Scientist: The target is a GCN5-related N-acetyltransferase from Bacteroidota, or possibly one domain of it.

Target sequence: MSSISFEFCDFENPTHLTKLAELLNMYMADPMGDAPQLSKLQQLRLIDGLANHPSSFVLFQIYDNEVVGLATCFINFSTFKVKPYLNIHDFFVHPEYRGKGLSKSLMQELISISTSRDYCKITLEVREDNVVAQALYSSMGFEECQPNMLFWTKKL

Starting minibinder: SQLERDIEEFARRFKRAERRERANGGRLSPEDRREQDEIVELAYRIIRASGSKKPVSEAFRLA

Predicted starting complex, target first:
Amino acid sequence: MSSISFEFCDFENPTHLTKLAELLNMYMADPMGDAPQLSKLQQLRLIDGLANHPSSFVLFQIYDNEVVGLATCFINFSTFKVKPYLNIHDFFVHPEYRGKGLSKSLMQELISISTSRDYCKITLEVREDNVVAQALYSSMGFEECQPNMLFWTKKL
Amino acid sequence: SQLERDIEEFARRFKRAERRERANGGRLSPEDRREQDEIVELAYRIIRASGSKKPVSEAFRLA
Repeated sequence: MSSISFEFCDFENPTHLTKLAELLNMYMADPMGDAPQLSKLQQLRLIDGLANHPSSFVLFQIYDNEVVGLATCFINFSTFKVKPYLNIHDFFVHPEYRGKGLSKSLMQELISISTSRDYCKITLEVREDNVVAQALYSSMGFEECQPNMLFWTKKL
Repeated sequence: SQLERDIEEFARRFKRAERRERANGGRLSPEDRREQDEIVELAYRIIRASGSKKPVSEAFRLA
């Protein structure tokens, strides 16, 4: 019987840090991530930045004793709802483990955590051309804001 | 202490390796890759020895 479990990344555990760096680099190389991969030195700065971030966590998904996925999350505050909410920054399951319901399971765990912590919502950004991820998120109750909100950035 | 020496060594090697990577436009020679692997191992040794929730921050402060 296959088993699924979850574990928060422990930033004092080098085994966790190795897995964090491996999975995030794999995510960045994935077509839907599509970002430059990080050097070993940049990986150390990433780990340091997350470890020192005041309101973040990384959740690992474990399948048959292997870390196969992760979610990098930030805990923000809604001034309108007057409650915390979760922003999912990275959401990734190893390509060789896809098709087993693991992405749905990982999202369900994030929903369970958020509900238990009395967060008011979960937010994420998904590429317009990532129809697979959109279908998953829609099936789990995610939807676009009404009216639609534009995501604008200024490069500094 | 050995921890203090490791932190100082990490800071020195990280700073040098970061400058070399930047100077080469992000391209790494085999020697540079080996050095970066060793820096990572040293960082993890520091983390195990310190029990700190800020794994390399003390080292970056010294760099």

Colleague: All structures and outcomes here are computed by a structural model, so they are plausible but untested.

Scientist: The binder's Lys53, in helix 3, makes a backbone hydrogen bond to target Glu12. If Lys53Phe were made, would binding suffer?

Colleague: No, predicted binding improves, and this mutant becomes the incumbent. The ring lies against target Leu17, Ile47, Asp48 and Ala51, while the Glu12 bond and binder Ala17's contact with target Leu41 disappear. This largely greasy patch probably prefers a nonpolar side chain to lysine.

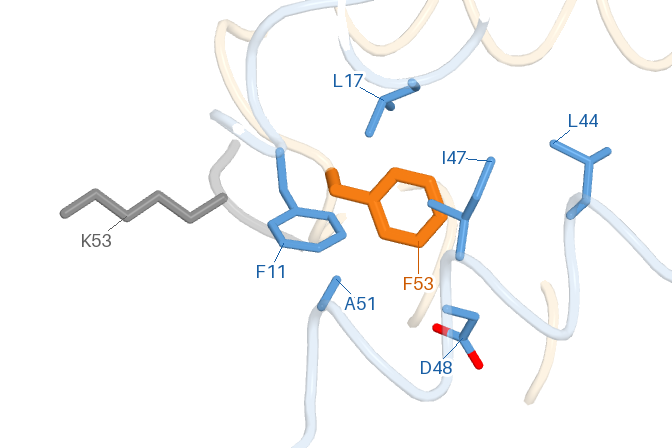
Lys53Phe near target Leu17, Ile47, Asp48 and Ala51, with the old side chain gray, the new one orange and target residues blue. These views use one predicted model apiece and draw its polar contacts as dashes; the description keeps to bonds found in a majority of the models.

Scientist: Binder Glu21, in helix 1, hydrogen-bonds to target Ser39. With Glu21Thr, does the binder become less sticky?

Colleague: Yes, far less sticky in the prediction. Threonine keeps no lasting contact, probably because it is too short. Binder Gln36 also loses its hold on target Lys40, and Phe53 leaves target Ala51. A new salt bridge from binder Asp37 to that lysine does not compensate.

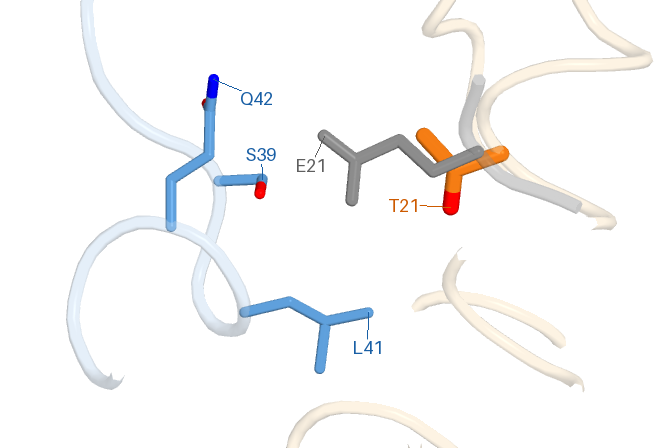
Glu21Thr with target Ser39, Leu41 and Gln42.

Scientist: Binder Phe14, in helix 1, rests against target Leu41, Leu44 and Arg45. True or false: Phe14Glu strengthens binding.

Colleague: False; modelled binding gets much weaker. The glutamate takes over binder Glu18's salt bridge with target Arg45, but no longer covers the leucines. Binder Glu21 shifts from target Ser39 to Gln42, and binder Gln36 loses its hydrogen bond. A charge seems a poor substitute for burying hydrophobic surface here.

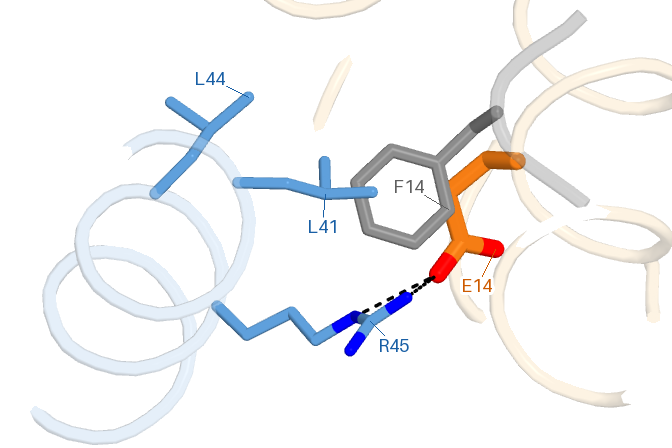
Phe14Glu with target Leu41, Leu44 and Arg45.

Scientist: Back to binder Glu21 and its bond to target Ser39. What is the expected affinity change for Glu21Asp?

Colleague: A predicted decrease. Aspartate only grazes target Ser39 and Leu41. It keeps the charge but is one carbon shorter, which suggests that reach matters.

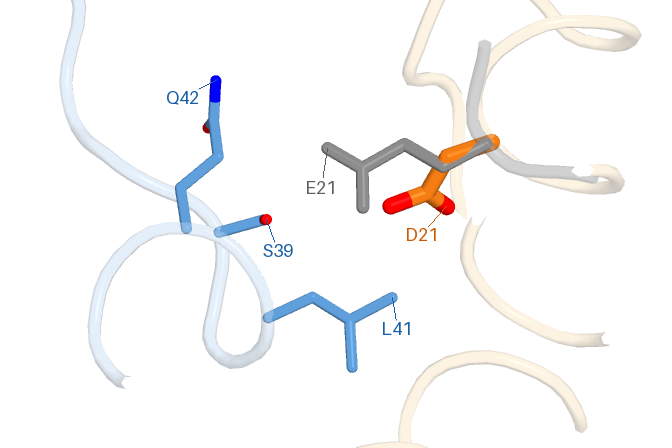
Glu21Asp with target Ser39, Leu41 and Gln42.

Scientist: The binder's own Ile47, in helix 2, sits against target Glu12 and Pro14. Does Ile47Ser enhance binding?

Colleague: No, it reduces predicted binding. Serine makes no lasting contact, and binder Phe53 slips off target Ala51. Binder Ser52 and the Phe53 backbone gain hydrogen bonds to target Glu12, but these apparently cannot replace isoleucine's nonpolar fit.

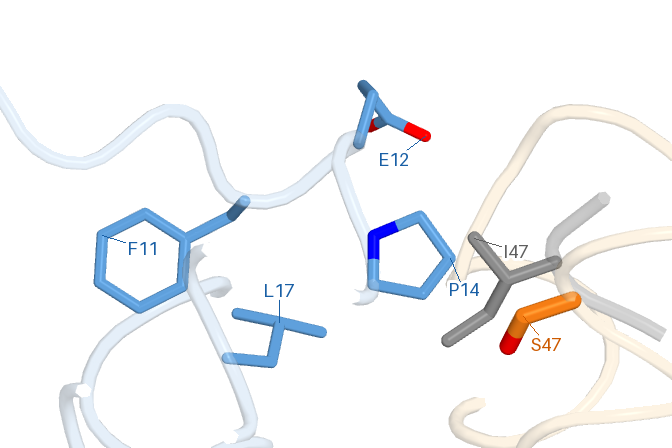
Ile47Ser with target Phe11, Glu12, Pro14 and Leu17.

Scientist: Binder Arg48, in helix 2, just brushes target Pro14. Is Arg48Ile better, worse or the same as the incumbent?

Colleague: About the same, by prediction, so Arg48 stays. Isoleucine settles more firmly against the proline, but this contact seems too peripheral to matter much.

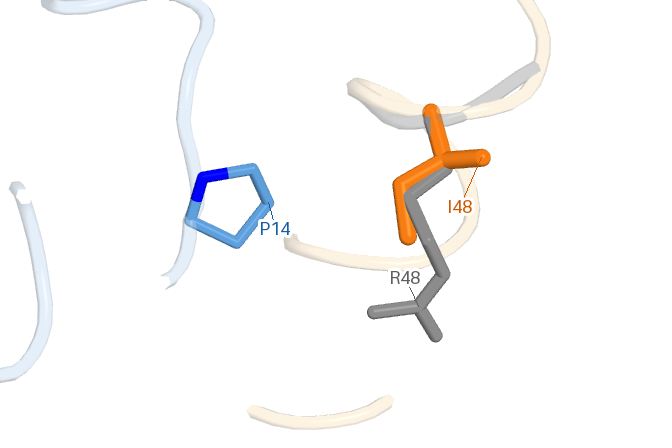
Arg48Ile with target Pro14.

Scientist: Binder Arg61, in helix 3, has no persistent contact with the target. If Arg61His were made, would binding suffer?

Colleague: No, it is expected to hold steady. Histidine does not engage the target either, so there is probably little to gain or lose. The incumbent stands.

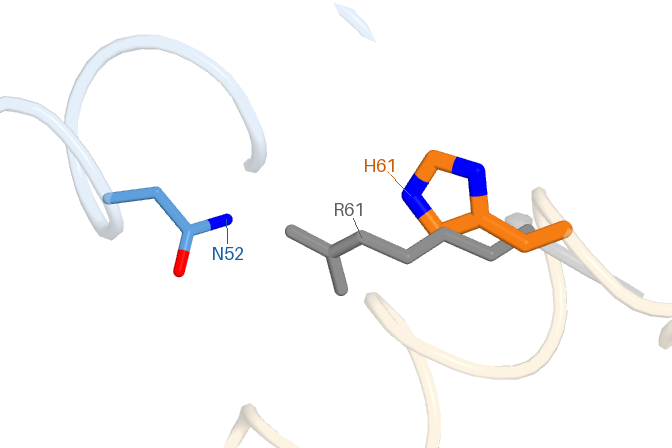
Arg61His with target Asn52.

Scientist: Binder Phe60, in helix 3, lies against target Leu44 and Asp48. With Phe60Leu, does the binder become less sticky?

Colleague: No, it is predicted to become stickier, making Lys53Phe/Phe60Leu the incumbent. Leucine keeps the contact with target Asp48, gives up Leu44 and gains a backbone hydrogen bond to Arg45. A smaller aliphatic side chain may let the helix seat more comfortably than the ring does.

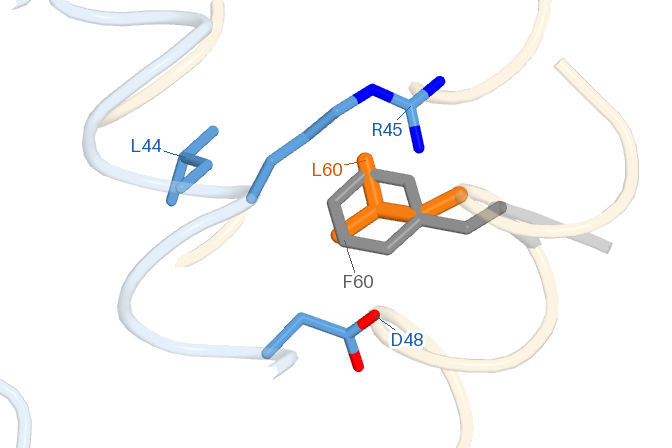
Phe60Leu with target Leu44, Arg45 and Asp48.

Scientist: Binder Asp37, in helix 2, only skims target Lys40. True or false: Asp37Ser strengthens binding.

Colleague: False; computed binding is essentially unchanged, and Asp37 stays. Serine rests against the lysine, while binder Gln36 trades its packing there for a hydrogen bond to the target's Leu41 backbone. These small shifts may cancel, and the negative charge looks dispensable.

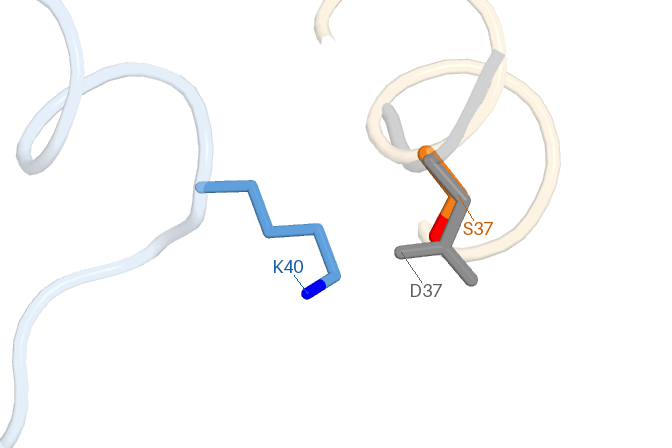
Asp37Ser with target Lys40.

Scientist: What affinity change is expected if Glu21His replaces the binder glutamate that bonds to target Ser39?

Colleague: A decrease, in the model. Histidine can form hydrogen bonds, yet here it hardly reaches the serine. Together with threonine and aspartate, this suggests the site needs glutamate's combination of length, flexibility and an accepting tip.

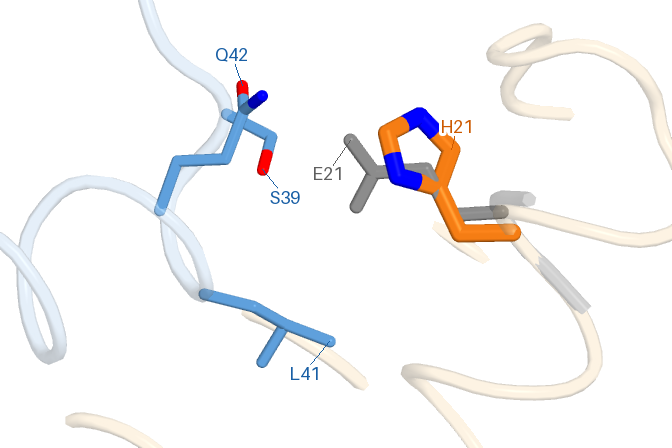
Glu21His with target Ser39, Leu41 and Gln42.

Scientist: Binder Val40, in helix 2, contacts target Lys40 and Leu44. Does Val40Asn enhance binding?

Colleague: No, predicted binding is about level, so valine stays. Asparagine keeps only the lysine contact, but binder Leu60 now reaches target Leu44. At target Glu12, binder Ser52 gains a hydrogen bond and binder Ile47 loses contact. The neighbors may be making up for the missing valine.

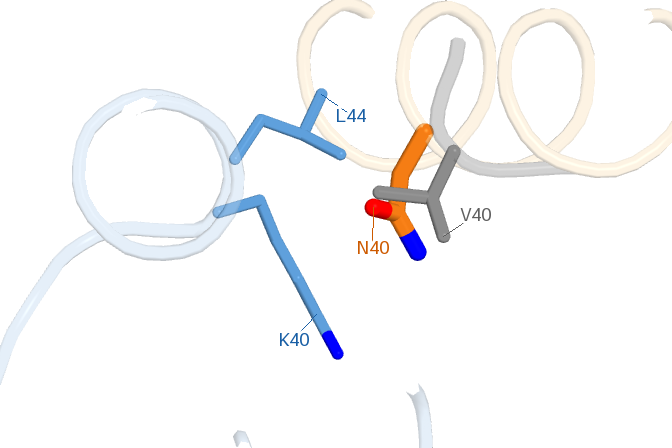
Val40Asn with target Lys40 and Leu44.

Scientist: Binder Gln36, in helix 2, hydrogen-bonds to the target's Lys40 backbone and leans on Lys40 and Leu41. Is Gln36Thr better, worse or the same as the incumbent?

Colleague: Worse, as modelled. Threonine still touches both residues, and binder Glu18 adds packing against target Arg45, but the hydrogen bond is gone. Its hydroxyl probably cannot reach as far as glutamine's amide.

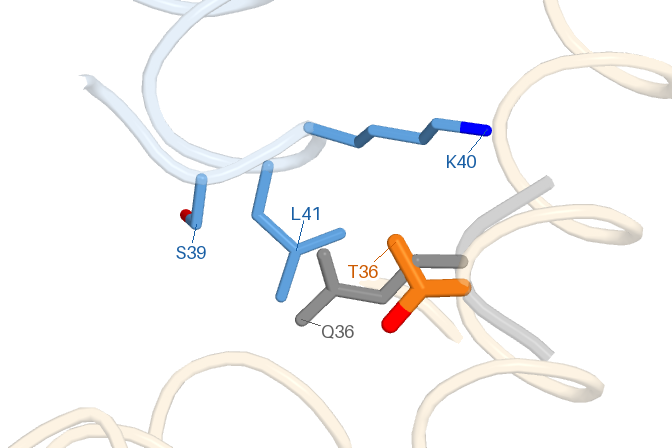
Gln36Thr with target Ser39, Lys40 and Leu41.

Scientist: Binder Leu60 has a backbone bond to target Arg45 and contacts Asp48. If Leu60Ile were made, would binding suffer?

Colleague: No, predicted binding holds steady, and leucine is kept. Isoleucine loses that bond but nestles against target Leu44, Arg45 and Asp48. Binder Arg61 gains a salt bridge to target Asp48, and binder Gln36 bonds to the target's Leu41 backbone. A medium aliphatic side chain seems to matter more than any particular bond.

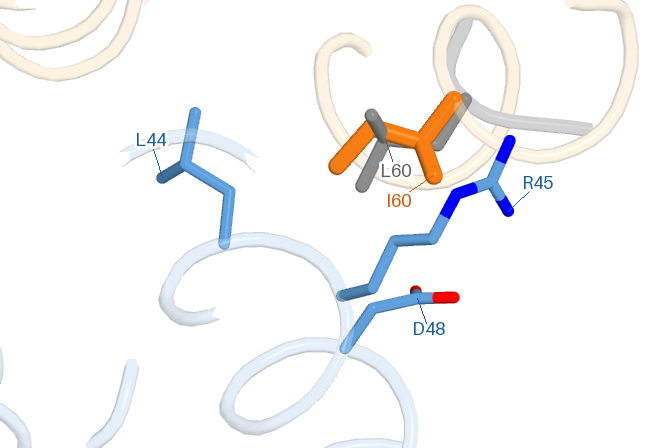
Leu60Ile with target Leu44, Arg45 and Asp48.

Scientist: Binder Phe53 covers target Leu17, Ile47, Asp48 and Ala51. With Phe53Leu, does the binder become less sticky?

Colleague: No, it is about equally sticky in the prediction, and Phe53 stays. Leucine gives up that packing and makes the backbone bond to target Glu12 that lysine made. The contacts don't explain the tie. The earlier gain may owe more to replacing lysine with something nonpolar than to the ring itself.

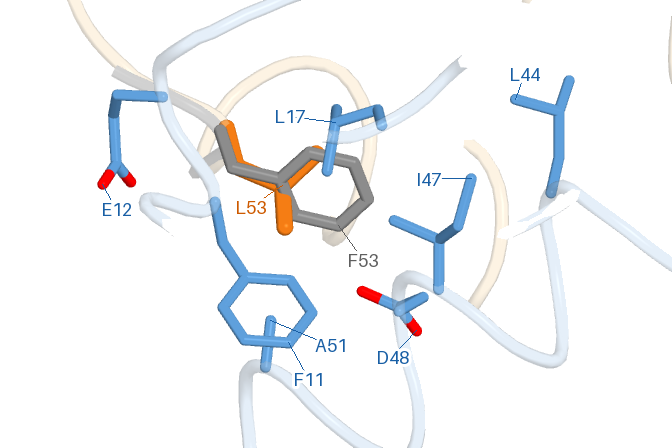
Phe53Leu with target Glu12, Leu17, Ile47, Asp48 and Ala51.

Scientist: Take binder Gln36 again, with its bond to the target's Lys40 backbone and packing on Lys40 and Leu41. True or false: Gln36Ile strengthens binding.

Colleague: False; predicted binding gets weaker. Isoleucine keeps the packing, but its side chain cannot hydrogen-bond. Binder Glu18 gains packing against target Arg45, while helix 2 loosens: its Ile39, Val40 and Tyr44 lose target Leu41, Leu44 and Pro14, respectively. As with threonine, the missing amide bond is the likely cost.

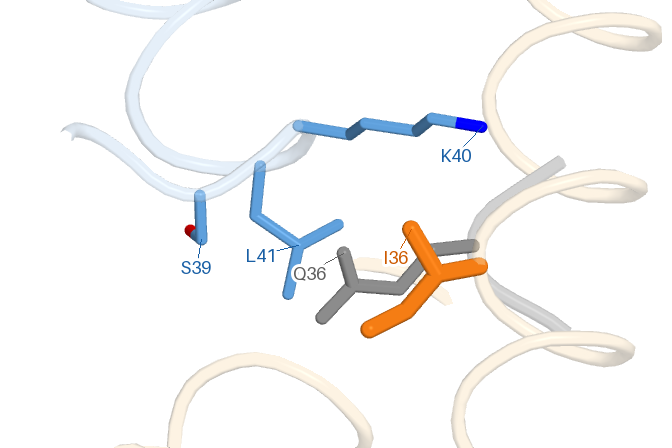
Gln36Ile with target Ser39, Lys40 and Leu41.

Scientist: Binder Gly51, in the loop between helices 2 and 3, makes only glancing contact with target Glu12. What is the expected affinity change for Gly51His?

Colleague: None to speak of is predicted, so glycine remains. Histidine is just as loosely associated with that glutamate, presumably because this position lies at the fringe of the site.

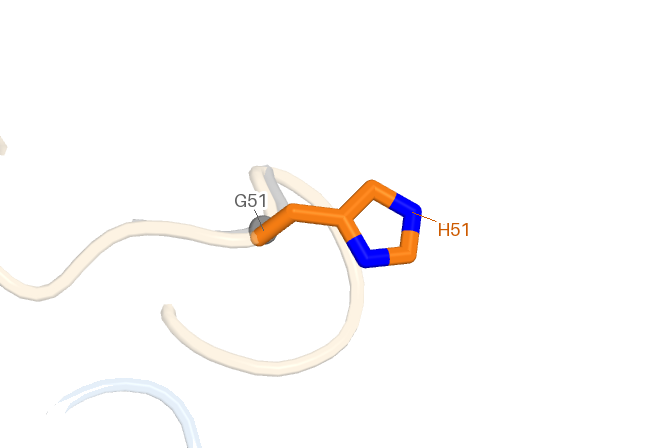
Gly51His, with no target residue near enough to be drawn.

Scientist: Returning to binder Ile47, against target Glu12 and Pro14, does Ile47Tyr enhance binding?

Colleague: No, it reduces computed binding. Tyrosine keeps those contacts, adds target Leu17 and hydrogen-bonds to the backbone of target Phe11 and Asn13. Binder Ser52 also bonds to target Glu12. However, binder Tyr44 loses target Leu17, and binder Phe53 loses target Ala51. The bulky ring may crowd its neighbors, so isoleucine seems to fit where serine is too small and tyrosine too large.

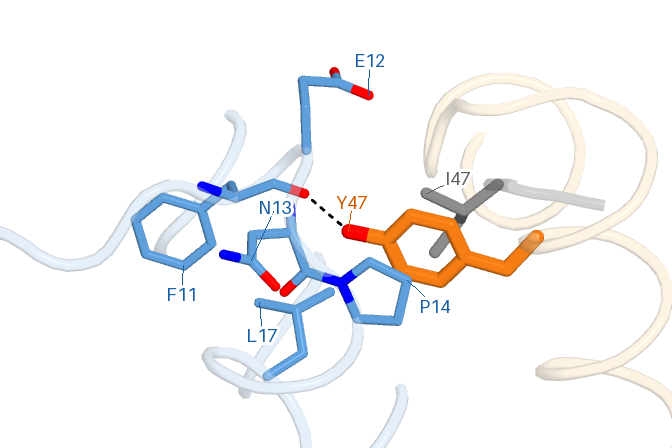
Ile47Tyr with target Phe11, Glu12, Asn13, Pro14 and Leu17.

Scientist: Which design is best overall?

Colleague: Lys53Phe/Phe60Leu, which is predicted to bind far better than the starting design, with a confidently modelled interface.

Final sequence: SQLERDIEEFARRFKRAERRERANGGRLSPEDRREQDEIVELAYRIIRASGSFKPVSEALRLA

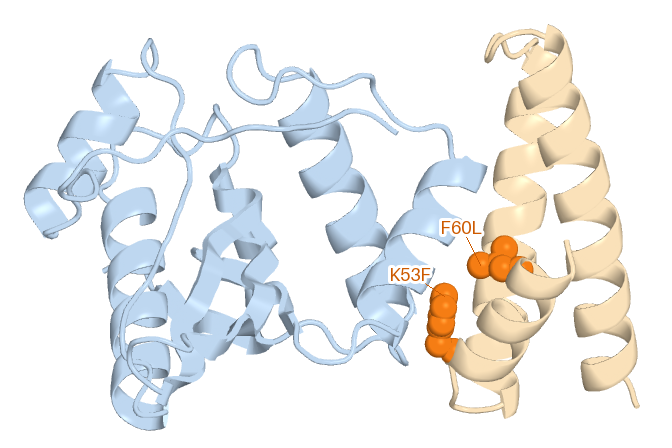
The whole final complex, with the target pale blue, the binder pale orange and the side chains that differ from the start as orange spheres.

Scientist: What does this target want from a binder?

Colleague: The predictions favor nonpolar cover for its hydrophobic surfaces, held by well-placed hydrogen bonds. On the binder, that means a large hydrophobic residue like Phe14 over target Leu41 and Leu44, and a medium one like Ile47 against target Glu12 and Pro14. Binder position 53 does well with phenylalanine or leucine, and position 60 with leucine or isoleucine. Long polar side chains are favored at binder Glu21, reaching target Ser39, and Gln36, reaching the target's Lys40 backbone.

Binder Phe10, Glu18, Ile39, Ala43, Tyr44 and Ser57 also line the modelled interface, though no mutant tests them. Binder positions 37, 40, 48, 51 and 61 each tolerate the mutation tried.

The predictions argue against a negative charge at binder position 14, shorter side chains at 21 or 36, a tiny or bulky residue at 47, and a return to Lys53 or Phe60. They also caution against judging a mutation by the contacts it adds without checking what its neighbors lose.